# Fitting a nanobody to a chagasin-domain protein

The target is a proteinase inhibitor I42 chagasin domain-containing protein from Euryarchaeota: MEITINGFWTTKAGDVDPQQSITTPVSDFRFFYQIRHDSKSRQKVITKIFLDEKEISLVHEWLSNDGKETNFFEIESKYRKPGTHSLKFQIFEPVSAAVDAGPGKMIYETDVFNLIYTE

The starting binder is a nanobody: QVQLVESGGGSVQAGGSLRLSCAASGNTYRLYFMGWFRQGPGKEREGVASIFRIVDQPYYTDSVKGRFTISQDNAKNTIYLQMNSLKPEDTAMYFCAGSISRSVDPDDPDDWDYWGRGTQVTVSS

Predicted complex (target, then binder):
Amino acid sequence: MEITINGFWTTKAGDVDPQQSITTPVSDFRFFYQIRHDSKSRQKVITKIFLDEKEISLVHEWLSNDGKETNFFEIESKYRKPGTHSLKFQIFEPVSAAVDAGPGKMIYETDVFNLIYTE
Amino acid sequence: QVQLVESGGGSVQAGGSLRLSCAASGNTYRLYFMGWFRQGPGKEREGVASIFRIVDQPYYTDSVKGRFTISQDNAKNTIYLQMNSLKPEDTAMYFCAGSISRSVDPDDPDDWDYWGRGTQVTVSS
């Protein structure tokens, strides 16, 4: 399975498609990403999201056979400091078919994306 | 608590159309998914259509693609199902469902948190 995440976006900055660098005020806490894939069947993957190398989100993702899925994550206020931050996404196969199965094999990792918070 | 109330069911002849509505009330700010399941006589409840409301992303099961359209009015916390080219096989009780999860299996009833009472759709040949 080919699978990618090409960036993230926020509607507060006027973006409607993935960006690899975003500048936005510290009040902006919700960001979107799109998983693009060529899965031939509906299946689950697990996305981990890292801010400044710290895991901030783990999301169970349902991949349809439409080739793209949009989801979101939120950044808690304690992490929203002015300056440049790094974002990275990792995608895993679940260890089993169970609804709440944990992450197994990593199948994709992004380059580092930039989040620049302003006052 | 979230409450879901369906409306718009009824009887039509094959080839006809119906429009279902489902209004959500209560603590709806985390209600990221809403959708429709149906259950025909002697059958398991199956997914029909759903929408990831925050990005307006629809899903359709294969048997309804091209015939049914899901939409929403977020100001009213309401989803709609426009059902065109109805077939006798579409006869079922239609249930509105909702989820506070950021991802659901659109065909697995156990992934969904809230359920309406259902509205009957009957399609005669």

The site lies mostly on target strands carrying the aromatic Phe32, Trp62 and Phe72, with target loops adding Arg42 and Val99. The nanobody meets it mainly through its CDR2 and CDR3 loops.

All structures and binding effects here are inferred by computation rather than observed. Numbering is sequential, not an antibody scheme, and residues belong to the binder unless marked as the target's. Each trial is compared with the parent sequence, the best design so far, and only improvements carry forward.

## Around the target's aromatic side chains

Trial 1. True or false: Tyr32 to Leu with Tyr59 to Lys would boost predicted affinity.

Result: False; predicted affinity goes down. Tyr32 in CDR1 rests on target Phe72, while Tyr59 in CDR2 grazes target Arg42. The variant cannot be placed reliably. Lost ring packing may matter, but either swap could be responsible.

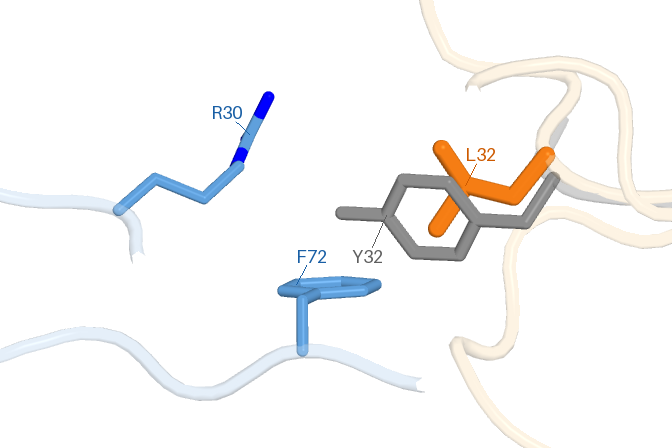
Tyr32 to Leu near target Arg30 and Phe72, with the old side chain gray, the new one orange and target residues blue. Each close-up shows one of several predicted models, with close polar atoms joined by dashes; a bond that most other predictions lack is treated as absent in the text.

Trial 2. Statement: Val55 to Trp with Arg102 to Leu would impair modelled recognition. True?

Result: True, modelled recognition is badly impaired. Val55 in CDR2 contacts target Phe32 and Thr70. Arg102 in CDR3 lies against target Val59 and Phe72 and hydrogen-bonds to target Ser57, Asn71 and Phe72. No dependable pose emerges, perhaps through crowding by tryptophan or the loss of arginine's polar tip.

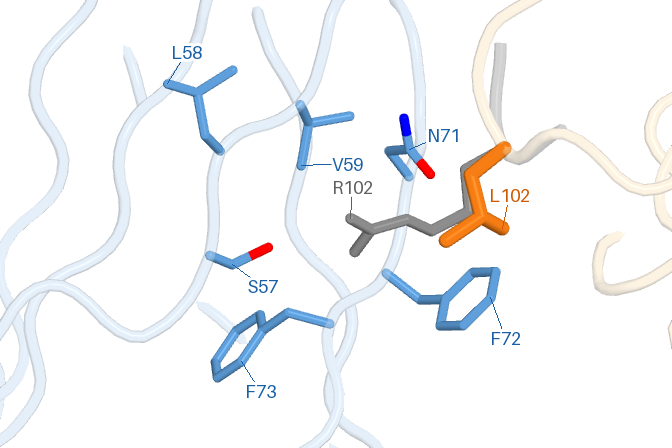
Arg102 to Leu, overlaid on the parent's pose, near target Ser57, Val59 and Phe72.

Trial 3. Is Asp111 to Tyr an upgrade?

Result: No, a large predicted downgrade. Asp111 in CDR3 only brushes target Val99, yet the variant has no clear placement. So faint a contact does not explain the loss.

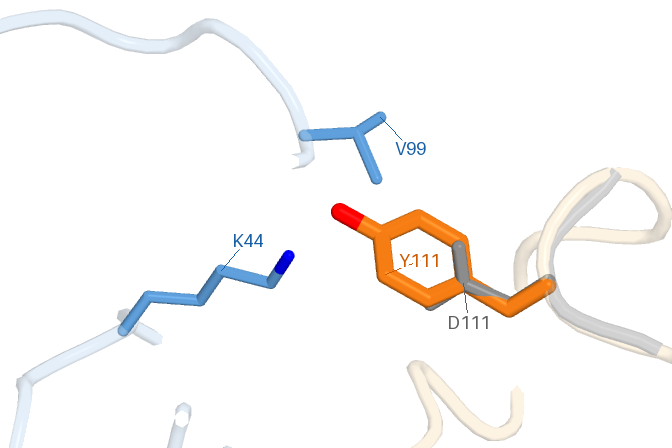
Asp111 to Tyr, overlaid on the parent's pose, near target Lys44 and Val99.

Trial 4. What verdict would you give Ile54 to Thr with Pro106 to Val?

Result: Unfavourable; predicted binding falls sharply. Ile54 in CDR2 nestles among target Arg30, Phe32 and Phe72, and Pro106 in CDR3 leans on target Trp62. The new contacts are uncertain; reduced nonpolar surface or a looser loop could each contribute.

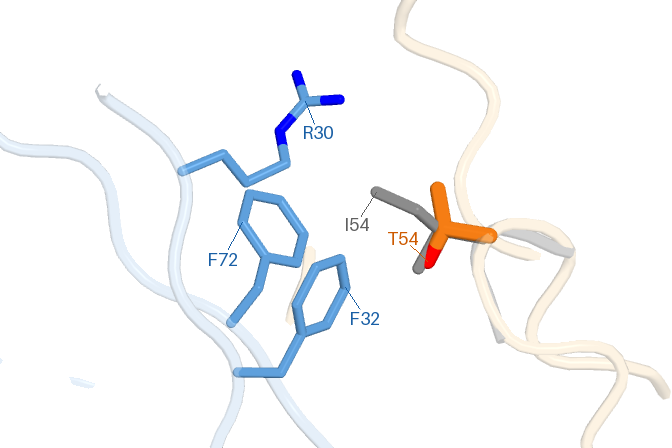
Ile54 to Thr, overlaid on the parent's pose, near target Arg30, Phe32 and Phe72.

Trial 5. What does Arg102 to Tyr do to the strength of the complex?

Result: It greatly weakens the modelled complex, leaving no reliable pose. A rigid ring probably cannot copy the way flexible arginine lies along target Phe72 while hydrogen-bonding to its backbone.

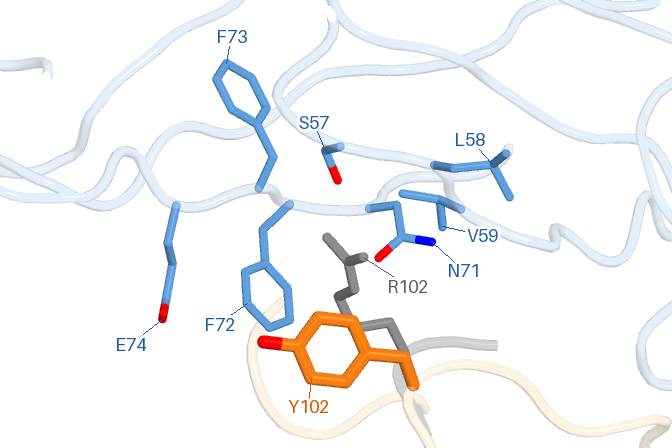
Arg102 to Tyr near target Val59, Asn71 and Phe72.

## CDR2 and CDR3 across the site

Trial 6. True or false: Tyr59 to His with Asp107 to Leu would raise computed affinity.

Result: True, computed affinity goes up, and both swaps join the parent sequence. In CDR3, Leu107 replaces a salt bridge to target Arg42 with packing, which arginine's hydrocarbon stem can support. Position 59 shifts its light contact from target Arg42 to target Trp62, Ser64 and Glu69.

Elsewhere, Gln57 gains a hydrogen bond to target Thr70 and Ser103 settles against target His60, while Arg102 and Ser103 lose their respective bonds to target Asn71 and Trp62. Neither swap can take sole credit.

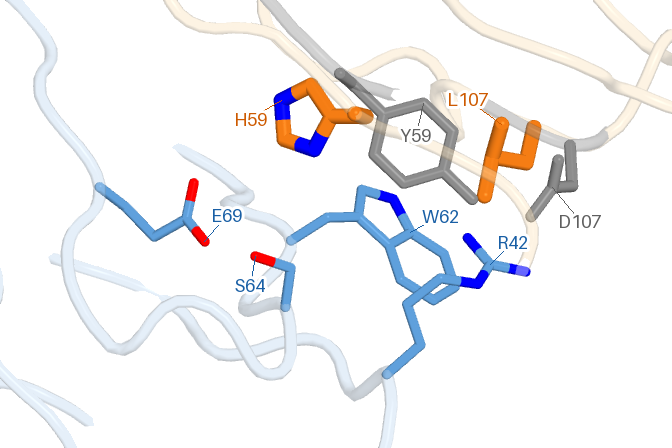
Asp107 to Leu and Tyr59 to His near target Arg42, Trp62, Ser64 and Glu69.

Trial 7. Statement: Ile54 to Asp would impair predicted recognition. True?

Result: True, predicted recognition suffers severely, and placement becomes uncertain. Isoleucine covers target Arg30, Phe32 and Phe72. Burying a charge against those rings probably costs more than any attraction to the arginine repays.

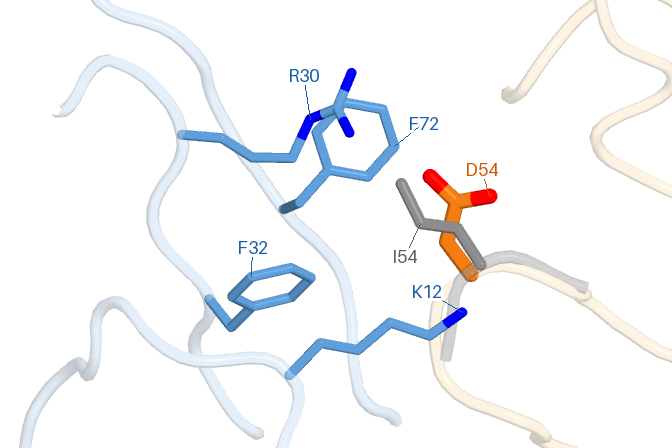
Ile54 to Asp, overlaid on the parent's pose, near target Arg30, Phe32 and Phe72.

Trial 8. Is Phe52 to Tyr an upgrade?

Result: No, a steep computed downgrade. Phe52 in CDR2 sits against target Asn71 and Phe72, while the variant finds no convincing pose. The rigid ring may push the added hydroxyl somewhere it cannot fit.

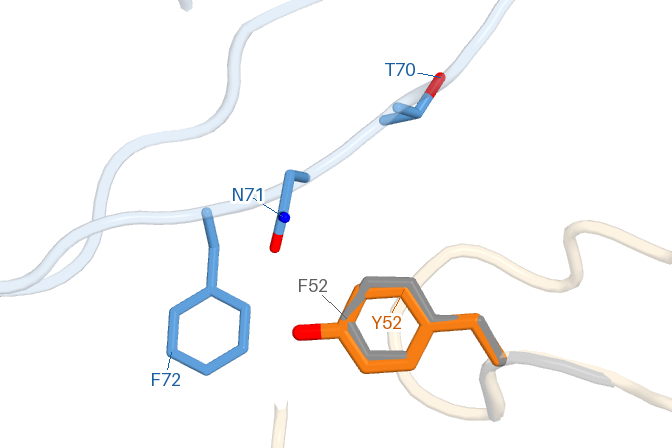
Phe52 to Tyr, overlaid on the parent's pose, near target Thr70, Asn71 and Phe72.

Trial 9. What verdict would you give Asp105 to His with Pro106 to Glu?

Result: Unfavourable; expected binding drops a long way. Both original CDR3 residues touch target Trp62, and Asp105 forms a salt bridge with target Arg42. The variant's contacts are unresolved, and losing either the bridge or the proline ring could be to blame.

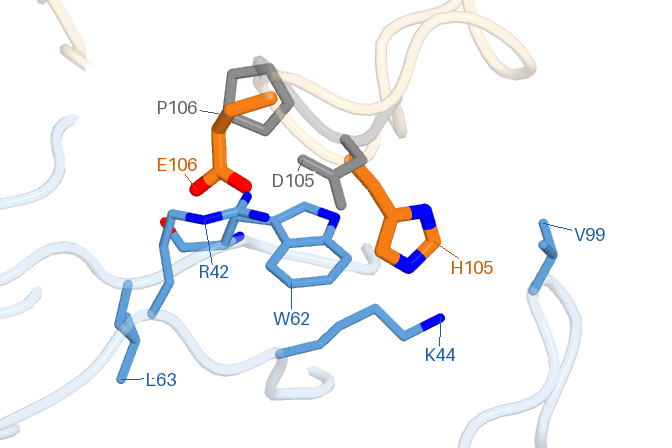
Asp105 to His and Pro106 to Glu, overlaid on the parent's pose, near target Arg42 and Trp62.

Trial 10. What does Arg102 to Leu alone do to the strength of the complex?

Result: It weakens the predicted complex. Leucine keeps the packing against target Phe72 but loses the hydrogen bond to its backbone, while Gln57 gains contact with target Thr70. Packing alone seems to do only part of arginine's job.

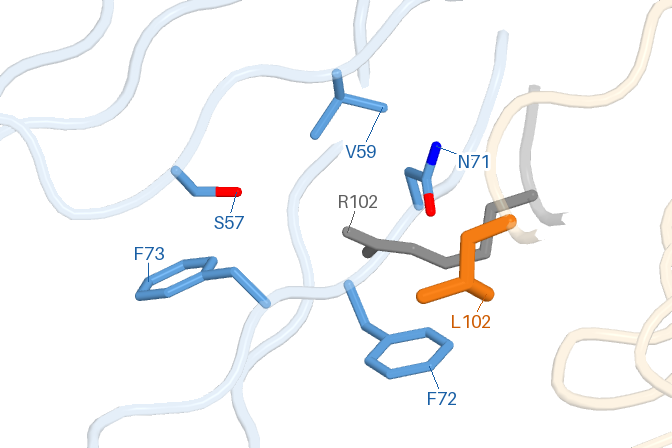
Arg102 to Leu near target Val59, Asn71 and Phe72.

Trial 11. True or false: Arg53 to Leu with Asp105 to Thr would boost modelled affinity.

Result: False; modelled affinity plunges, with no trustworthy pose. Arg53 in CDR2 has no lasting target contact, whereas Asp105 pairs with target Arg42. Removing that negative charge is a plausible cause, though Arg53 could matter indirectly.

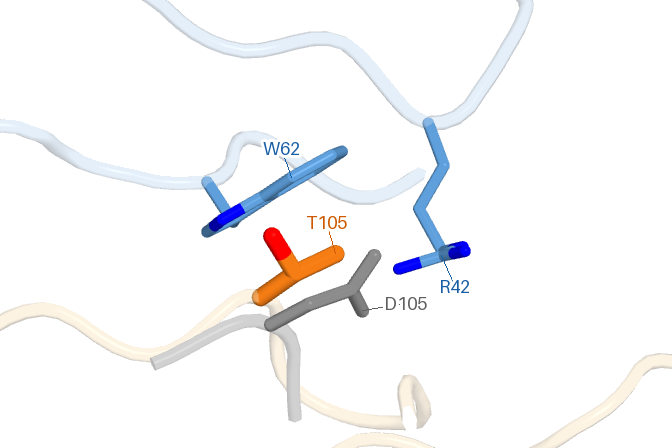
Asp105 to Thr, overlaid on the parent's pose, near target Arg42 and Trp62.

Trial 12. Statement: Asp105 to Leu would impair computed recognition. True?

Result: True, computed recognition is greatly impaired, and the pose is unresolved. Leucine could in principle cover target Trp62 but cannot form a salt bridge with target Arg42. This isolated swap suggests that aspartate's charge matters.

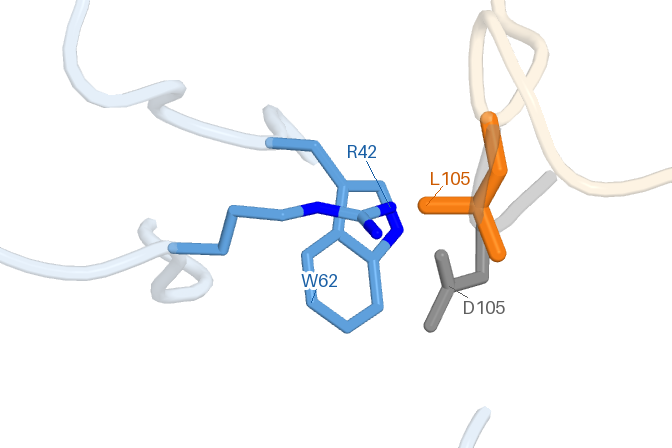
Asp105 to Leu near target Arg42 and Trp62.

## Target Arg42 and the stretch from His60 to Phe72

Trial 13. Is Leu107 to Asp with Trp112 to Phe an upgrade?

Result: No, a major predicted downgrade, without a clear pose. The leucine lying against target Arg42 is gone, but the starting design held a pose with Asp107. Trp112 makes no consistent target contact and might support CDR3's shape; the two effects cannot be separated.

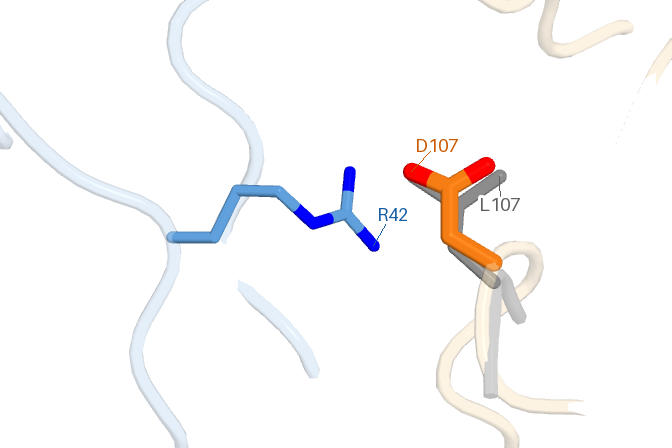
Leu107 to Asp near target Arg42.

Trial 14. What verdict would you give Phe52 to Lys?

Result: Favourable; predicted binding goes up, and Lys52 is kept. Packing against target Asn71 and Phe72 gives way to salt bridges with target Glu61 and Glu69 and a hydrogen bond to the backbone of target Thr70. Flexible, positive lysine apparently reaches partners that a ring cannot use. Val55 also gains contact with target Phe72, while His59 meets target Ser64 and hydrogen-bonds to target Glu69.

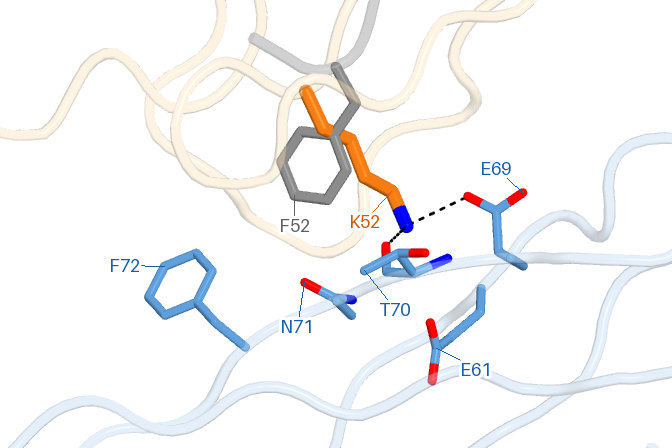
Phe52 to Lys near target Glu61, Glu69, Thr70 and Phe72.

Trial 15. What does Leu107 to Gln do to the strength of the complex?

Result: It weakens the modelled complex substantially. Glutamine still lies against target Arg42, so the cost may be indirect. His59 loses its contacts with target Ser64 and Glu69, and Asp105 loses a hydrogen bond to target Trp62, although Gln57 gains one to target Glu69.

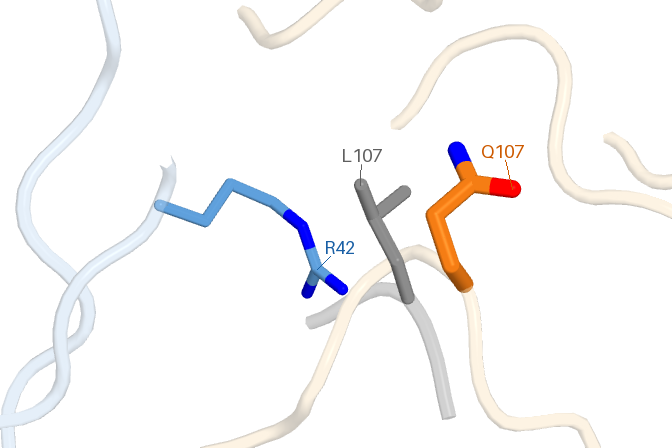
Leu107 to Gln near target Arg42.

Trial 16. True or false: Tyr29 to Phe with Ser103 to Gly would boost expected affinity.

Result: True, expected affinity rises, and both swaps carry forward. In CDR1, Phe29 gives up tyrosine's glancing contact with target Arg30. In CDR3, serine's packing and hydrogen bond with target His60 give way to a bond from the Gly103 backbone to target Trp62.

Asp62 and Arg102 gain hydrogen bonds to target Asn65 and Asn71 respectively, while Asp105 loses one to target Trp62. Glycine's flexibility may help, but neither swap is tested alone.

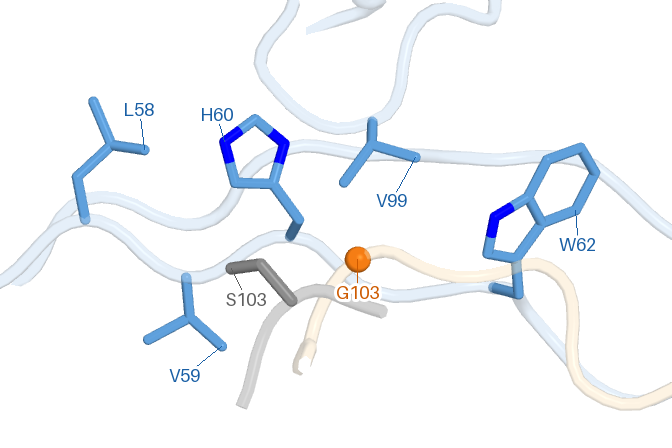
Ser103 to Gly near target His60 and Trp62.

Trial 17. Statement: His59 to Gln with Asp111 to Val would impair predicted recognition. True?

Result: True, predicted recognition declines. Gln59 stays against target Ser64 but trades the hydrogen bond to target Glu69 for one to the backbone of target Trp62. Val111 only skims target Val99, which Asp111 packs against in this parent sequence. Either change could account for the decline.

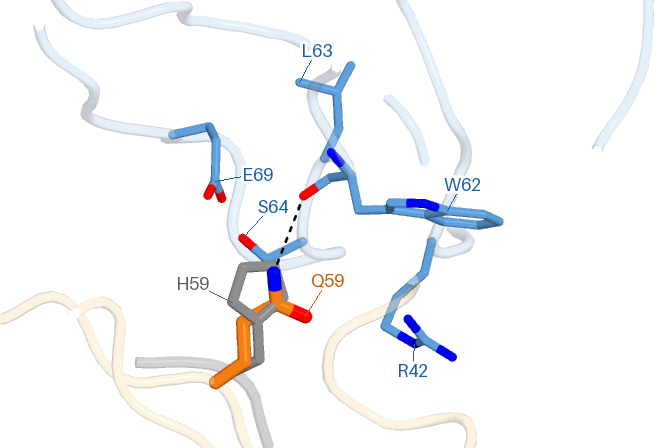
His59 to Gln near target Trp62, Ser64 and Glu69.

## The whole interface

The best design comes from trial 16 and is predicted to bind far better than the start. It carries Tyr29 to Phe, Phe52 to Lys, Tyr59 to His, Ser103 to Gly and Asp107 to Leu.

Its sequence is: QVQLVESGGGSVQAGGSLRLSCAASGNTFRLYFMGWFRQGPGKEREGVASIKRIVDQPHYTDSVKGRFTISQDNAKNTIYLQMNSLKPEDTAMYFCAGSISRGVDPLDPDDWDYWGRGTQVTVSS

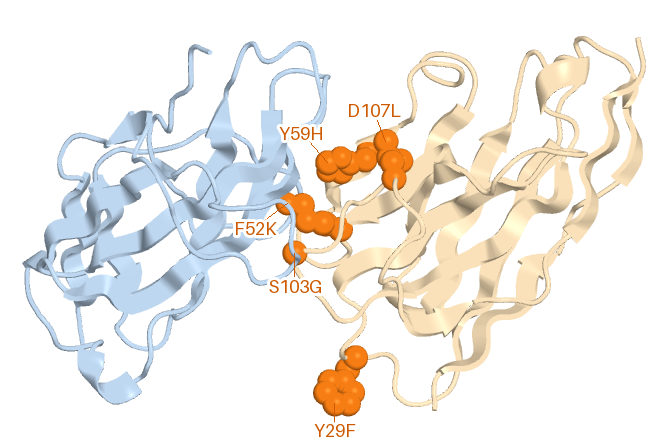
The final complex, with the target pale blue, the binder pale orange and side chains that differ from the start as orange spheres.

The predictions favor covering target Phe32 and Phe72 with nonpolar surface, supplied by Tyr32, Ile54 and Val55, alongside an Arg102 that both packs and hydrogen-bonds. They also favor matched charges: positive Lys52 at target Glu69 and negative Asp105 at target Arg42. Nonpolar Leu107 suits target Arg42 better than glutamine does. Gln57 and His59 add hydrogen bonds, and Gly103 and Pro106 meet target Trp62, though their individual contributions are untested.

The predictions disfavor aspartate at 54, leucine at 102 or 105, glutamine at 107, and tyrosine at 52, 102 or 111. Overall, they favor close packing over the target's rings, bordered by well-placed charges and hydrogen bonds.